Nanobody variants against a Pseudomonas HigB-like toxin

The target is a HigB-like toxin from Pseudomonas, or possibly one domain of it. The site is a largely helical surface with adjoining loops, where acidic side chains lie among small and medium-sized nonpolar ones.

Target sequence: MLTSKSFKSKALKRLNSGDVSKVHPDHVEVIQDILAIMKATSALQDVDLPGMRLHSWKGGGDKKAKTWSLDVSGNFRLLFKHDKETGLFYDLDYDDPH

Starting binder, a nanobody of 124 residues: QVQLVESGGGMVQPGGSLRLSCAASGFSVGSVIMSWVRRAPGKGPEWVSTIFTSRGKTSYADSVKGRFTISRDNAKNTLYLQMNSLKPEDTALYYCTARILVSVGGVVRFMTYWGQGTQVTVSS

All structures and binding outcomes here are computed, and none has been checked by experiment. Residues are numbered sequentially along each chain, without an antibody numbering scheme.

In the starting model, the binder's second complementarity-determining loop, CDR2, lies against target Glu29, Val30 and Asp33. CDR3 covers the region around target Ile37, Ala40 and Asp46, while CDR1 and the framework meet the target loop from Leu49 to Gly51. Each candidate is made from the best design so far, called the incumbent, and is compared with it.

1. The mutation is phenylalanine 52 to methionine, in the binder's CDR2, where the ring rests against target Glu29, Val30 and Asp33. Compared with the incumbent, it produces far looser predicted binding, and the starting design stays. The candidate cannot be placed reliably on the target. Methionine is also nonpolar, so the likely loss is the broad, rigid face that the ring lays on the helix.

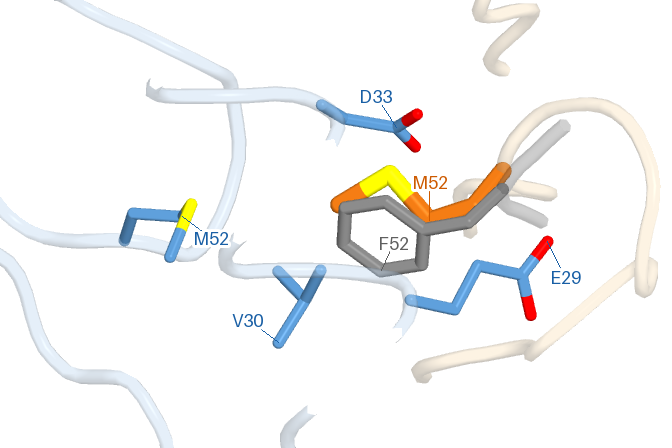
Phenylalanine 52 to methionine in the binder, with the old side chain in gray, the new one in orange, and target Glu29, Val30, Asp33 and Met52 in blue. Each close-up shows one of several predicted models, with close polar atoms joined by dashes; the text follows the consensus of the predictions, so the two can differ.

2. In CDR3, the candidate changes phenylalanine 110 to valine. The ring touches target Ile37, Ala40 and Asp46, and the residue's backbone hydrogen-bonds to Asp46. This variant is predicted to bind more tightly than the incumbent and takes its place. Val110 keeps the bond and the packing with Asp46 but gives up Ile37 and Ala40. Meanwhile binder Leu101 reaches target Ala40, and binder Arg99 gains a hydrogen bond to the backbone of target Asp48. A smaller side chain may let the rest of the loop settle closer.

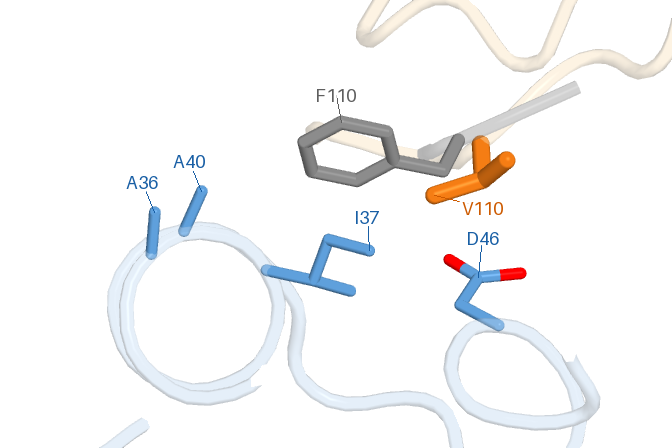
Phenylalanine 110 to valine, beside target Ala36, Ile37, Ala40 and Asp46.

3. The mutation is arginine 109 to glutamate, also in CDR3. The arginine lies against target Ala43 and Asp46 and forms a salt bridge with the latter. Predicted affinity falls relative to the incumbent, so the mutation is dropped. Glu109 makes no lasting contact, and the backbone hydrogen bonds from binder Val108 to target Thr41 and from binder Val110 to target Asp46 disappear. Placing an acid opposite Asp46 probably pushes this stretch of the loop away.

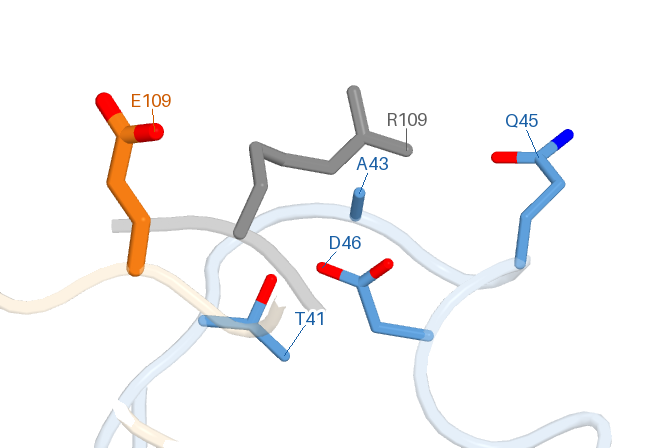
Arginine 109 to glutamate, with target Thr41, Ala43, Gln45 and Asp46.

4. This candidate takes serine 54 to aspartate, at a CDR2 position whose backbone hydrogen-bonds to target Glu29. The modelled interface binds far worse, and the incumbent remains. No dependable bound arrangement emerges. A plausible cause is repulsion between the new carboxylate and Glu29, around which this loop gathers.

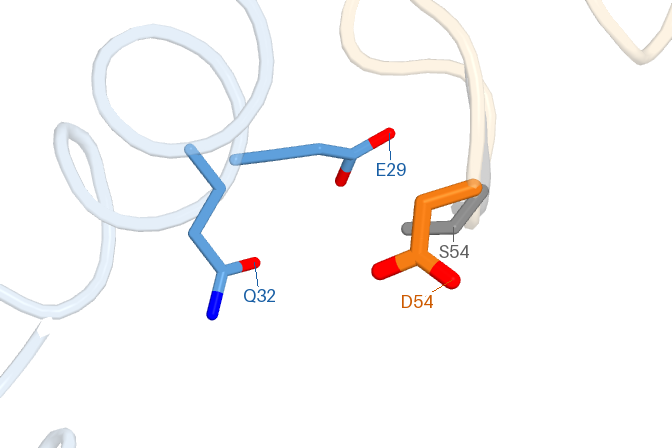
Serine 54 to aspartate, near target Glu29 and Gln32.

5. The same position, with its backbone bond to target Glu29, now goes from serine 54 to threonine. The mutation seems neutral for predicted binding and is not carried forward. Thr54 keeps the bond, although binder Arg99 loses touch with target Leu49. A contact made through the main chain can presumably accommodate another small, uncharged side chain.

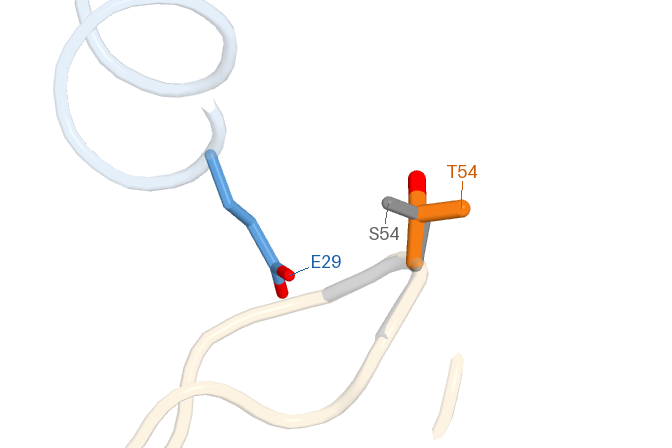
Serine 54 to threonine, beside target Glu29.

6. The candidate changes leucine 101 to threonine in CDR3, where the leucine leans on target Ala40. This produces tighter predicted binding, and the new incumbent carries both Thr101 and Val110. The threonine has no persistent contact with the target. Binder Val110 now reaches target Ile37, while binder Arg99 loses its contacts with target Asp48 and Leu49. The loop may sit more comfortably with a smaller, more polar residue, but the contacts alone do not explain the gain.

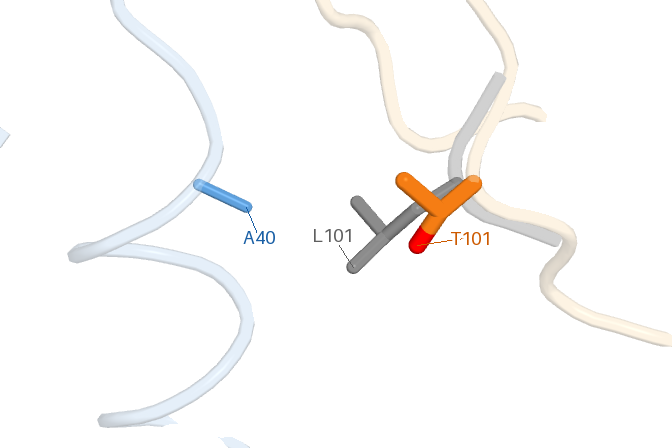
Leucine 101 to threonine, with target Ala40.

7. In CDR2, the mutation is threonine 53 to lysine. The threonine's backbone hydrogen-bonds to target Glu29 and Asp33, and its side chain both touches and hydrogen-bonds to Asp33. Predicted affinity falls steeply, leaving the incumbent in place. Lys53 retains the packing and backbone bond with Asp33 but loses the other bonds, while binder Ser54 picks up contacts with both acids. Lysine might seem suited to an acidic surface, yet its charge apparently cannot replace a short, well-placed hydroxyl.

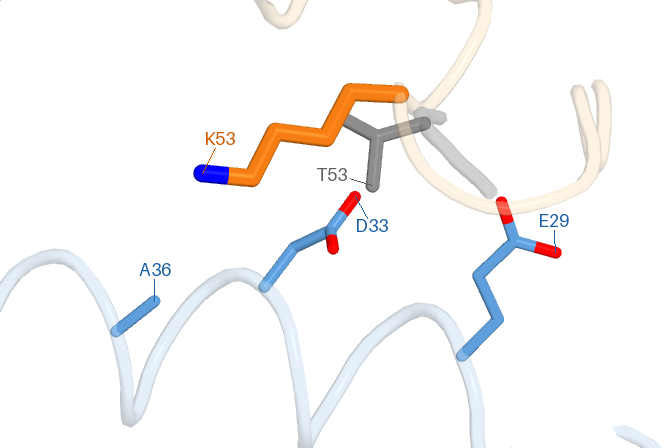
Threonine 53 to lysine, with target Glu29, Asp33 and Ala36.

8. The candidate changes phenylalanine 52 to aspartate, replacing the CDR2 ring that covers target Glu29, Val30 and Asp33. The interface is predicted to bind far worse, and the mutation is discarded. The model finds no trustworthy placement for the binder. Aspartate probably does double harm, removing nonpolar cover from Val30 and putting negative charge between two target acids.

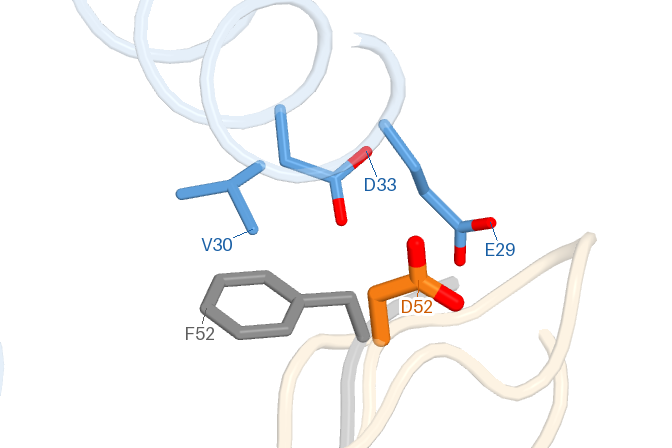
Phenylalanine 52 to aspartate, overlaid on the incumbent's pose beside target Glu29, Val30 and Asp33.

9. The mutation is phenylalanine 52 to proline, again at the ring's contact with target Glu29, Val30 and Asp33. It seems to hurt predicted binding severely, so the incumbent stands. The bound arrangement is again uncertain. Proline restricts the backbone and lacks an amide hydrogen, but the simplest inference covering methionine, aspartate and proline is that all lack the aromatic ring.

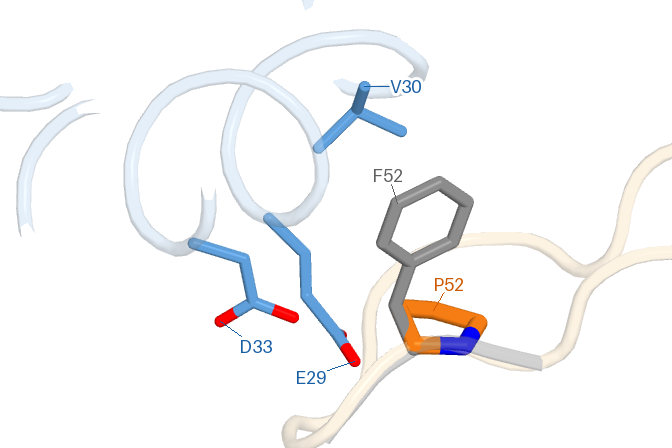
Phenylalanine 52 to proline, overlaid on the incumbent's pose with target Glu29, Val30 and Asp33.

10. Further along CDR2, the candidate takes lysine 57 to tyrosine. The lysine lies against target Asp26 and Glu29, with a backbone hydrogen bond to Glu29. In the prediction this seems to hurt binding, and the lysine is kept. Tyr57 preserves those contacts and adds target Val30. Nearby, binder Ser54 gains a hydrogen bond to Glu29 and binder Thr53 loses its backbone bond to it. The added packing probably fails to repay the shifted bonding and the loss of positive charge beside two acids.

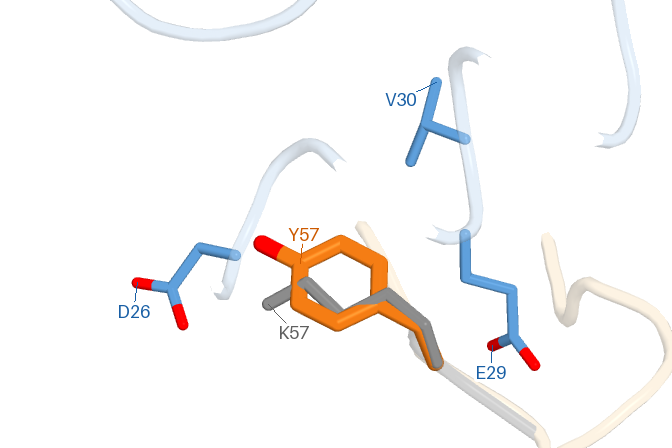
Lysine 57 to tyrosine, with target Asp26, Glu29 and Val30.

11. The mutation is valine 108 to isoleucine, at a CDR3 position touching target Ala40. It produces roughly equivalent predicted binding, and the incumbent is retained. Ile108 touches the same alanine and nothing new, which suggests that the extra carbon has room but little to do.

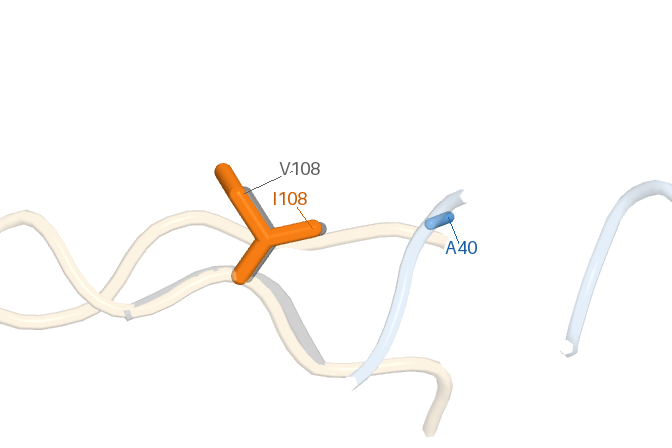
Valine 108 to isoleucine, beside target Ala40.

12. This candidate changes arginine 55 to glycine in CDR2, where the arginine's backbone hydrogen-bonds to target Glu29. The variant is predicted to bind much less tightly than the incumbent and is set aside. Gly55 only grazes Glu29, and binder Ser54 loses its own backbone bond to that residue. Removing the side chain takes away a positive charge and may also loosen the turn that presents these backbone groups.

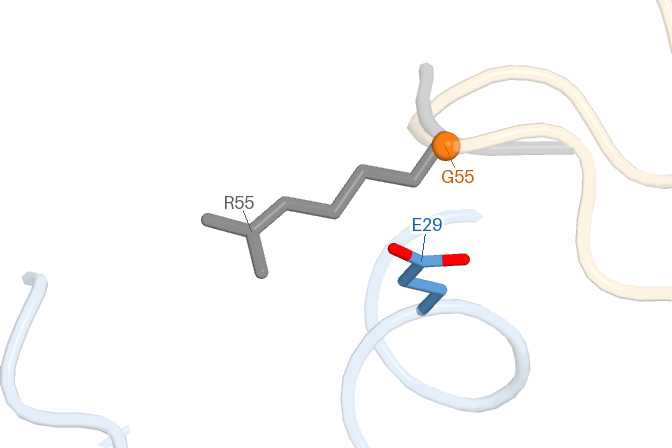
Arginine 55 to glycine, beside target Glu29.

13. In CDR3, the mutation is valine 110 to lysine. The valine sits against target Ile37 and Asp46 and bonds to Asp46 through its backbone. Predicted affinity falls sharply, and Val110 stays. With no reliable model of this complex, the reason is tentative: a long, charged side chain probably fits poorly against nonpolar Ile37, even with an acid close by.

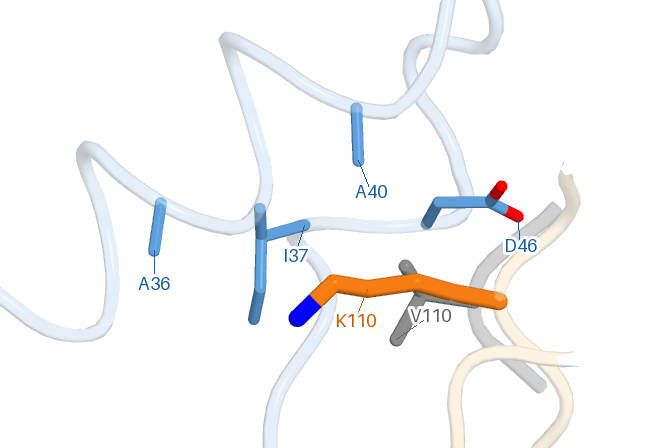
Valine 110 to lysine, overlaid on the incumbent's pose near target Ala36, Ile37, Ala40 and Asp46.

14. The CDR2 mutation serine 54 to aspartate returns, now in a binder carrying Thr101. The serine's backbone still bonds to target Glu29. The modelled interface binds worse, and the incumbent holds. This time the penalty is smaller and Asp54 keeps the backbone bond. Repulsion from Glu29 would account for both results, since like charges can cost energy even when a hydrogen bond survives.

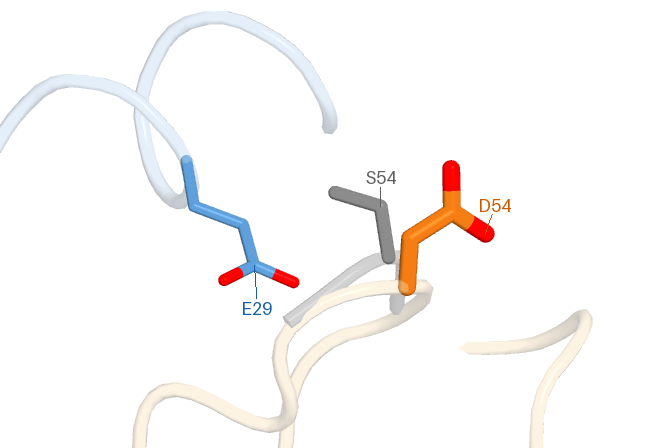
Serine 54 to aspartate, with target Glu29.

15. The candidate takes serine 54 to alanine, removing the hydroxyl from the residue whose backbone bonds to target Glu29. Predicted binding seems about unchanged, so the serine remains. Ala54 makes the same bond. Together with threonine and aspartate, this suggests that the hydroxyl is dispensable here and that negative charge is the thing to avoid.

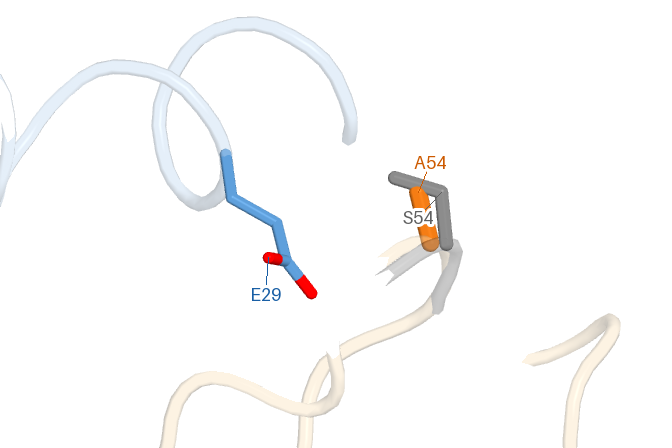
Serine 54 to alanine, beside target Glu29.

16. The mutation is arginine 99 to asparagine, at the start of CDR3, where the arginine hydrogen-bonds to the backbone of target Asp46. It produces tighter predicted binding, and Asn99 joins Thr101 and Val110 in the incumbent. The asparagine gives up that bond and rests against target Leu49, which binder Ile33 no longer touches. A compact, neutral residue may fit this space more easily, though the exchange of contacts does not settle the reason.

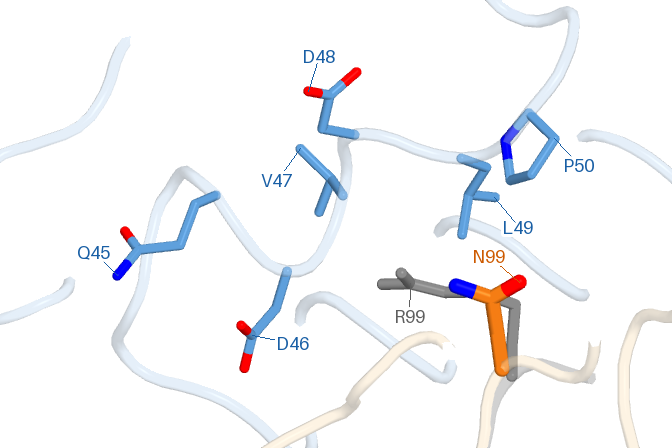
Arginine 99 to asparagine, with the target stretch from Gln45 to Pro50.

17. The CDR2 mutation arginine 55 to glycine is repeated on this incumbent, in which the arginine has a salt bridge to target Glu29 as well as its backbone bond. The variant is predicted to bind less tightly and is not kept. Gly55 holds the backbone bond this time but cannot form the salt bridge, so lost attraction to Glu29 is the likely cost.

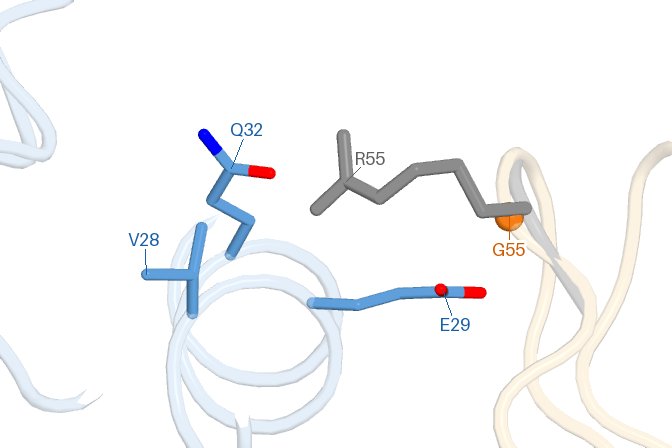
Arginine 55 to glycine, with target Val28, Glu29 and Gln32.

18. The candidate changes arginine 55 to alanine, starting from the same salt bridge and backbone bond to target Glu29. Predicted affinity falls a long way, and the incumbent is unchanged. Ala55 keeps only the backbone bond. Since alanine lacks glycine's unusual flexibility, the missing arginine side chain is the likelier common cause at this position. The contacts do not show why alanine fares worse than glycine on this incumbent.

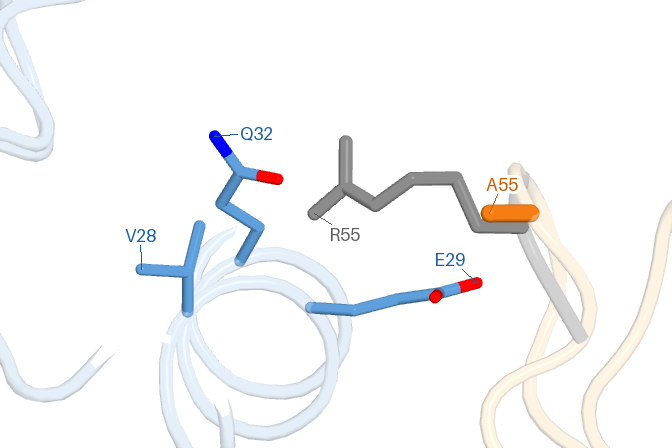
Arginine 55 to alanine, with target Val28, Glu29 and Gln32.

The best design overall is candidate 16, which combines phenylalanine 110 to valine, leucine 101 to threonine and arginine 99 to asparagine. It is predicted to bind far better than the start, and its interface is modelled with confidence.

Final sequence: QVQLVESGGGMVQPGGSLRLSCAASGFSVGSVIMSWVRRAPGKGPEWVSTIFTSRGKTSYADSVKGRFTISRDNAKNTLYLQMNSLKPEDTALYYCTANITVSVGGVVRVMTYWGQGTQVTVSS

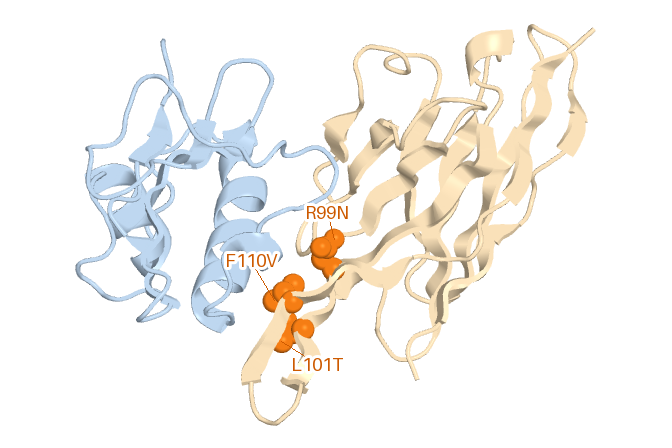
The final complex, with the target in pale blue, the binder in pale orange, and the side chains that differ from the start as orange spheres.

Against this target, the predictions favor a binder that holds target Glu29 and Asp33 with CDR2 and target Asp46 with CDR3. In CDR2, the backbone from Thr53 to Lys57 bonds to Glu29. The preferred side chains are an aromatic ring at 52, a short hydroxyl-bearing residue at 53, and positive residues at 55 and 57. Position 54 accepts serine, threonine or alanine, all small and uncharged.

In CDR3, the predictions favor Arg109 for its salt bridge to target Asp46, a compact nonpolar residue at 110 against target Ile37, and valine or isoleucine at 108 against target Ala40. Smaller, neutral polar residues are preferred to the original ones at 99 and 101. Binder Ile33 also touches target Asp33, and binder Ser35, Val37 and Trp47 meet target Pro50, but their preferences are untested.

The predictions argue against acids at binder positions 52, 54 and 109, and against removing the ring at 52 or the arginine at 55. They also disfavor lysine at 53 or 110, so even on this acidic site, positive charge appears useful only where the side chain fits.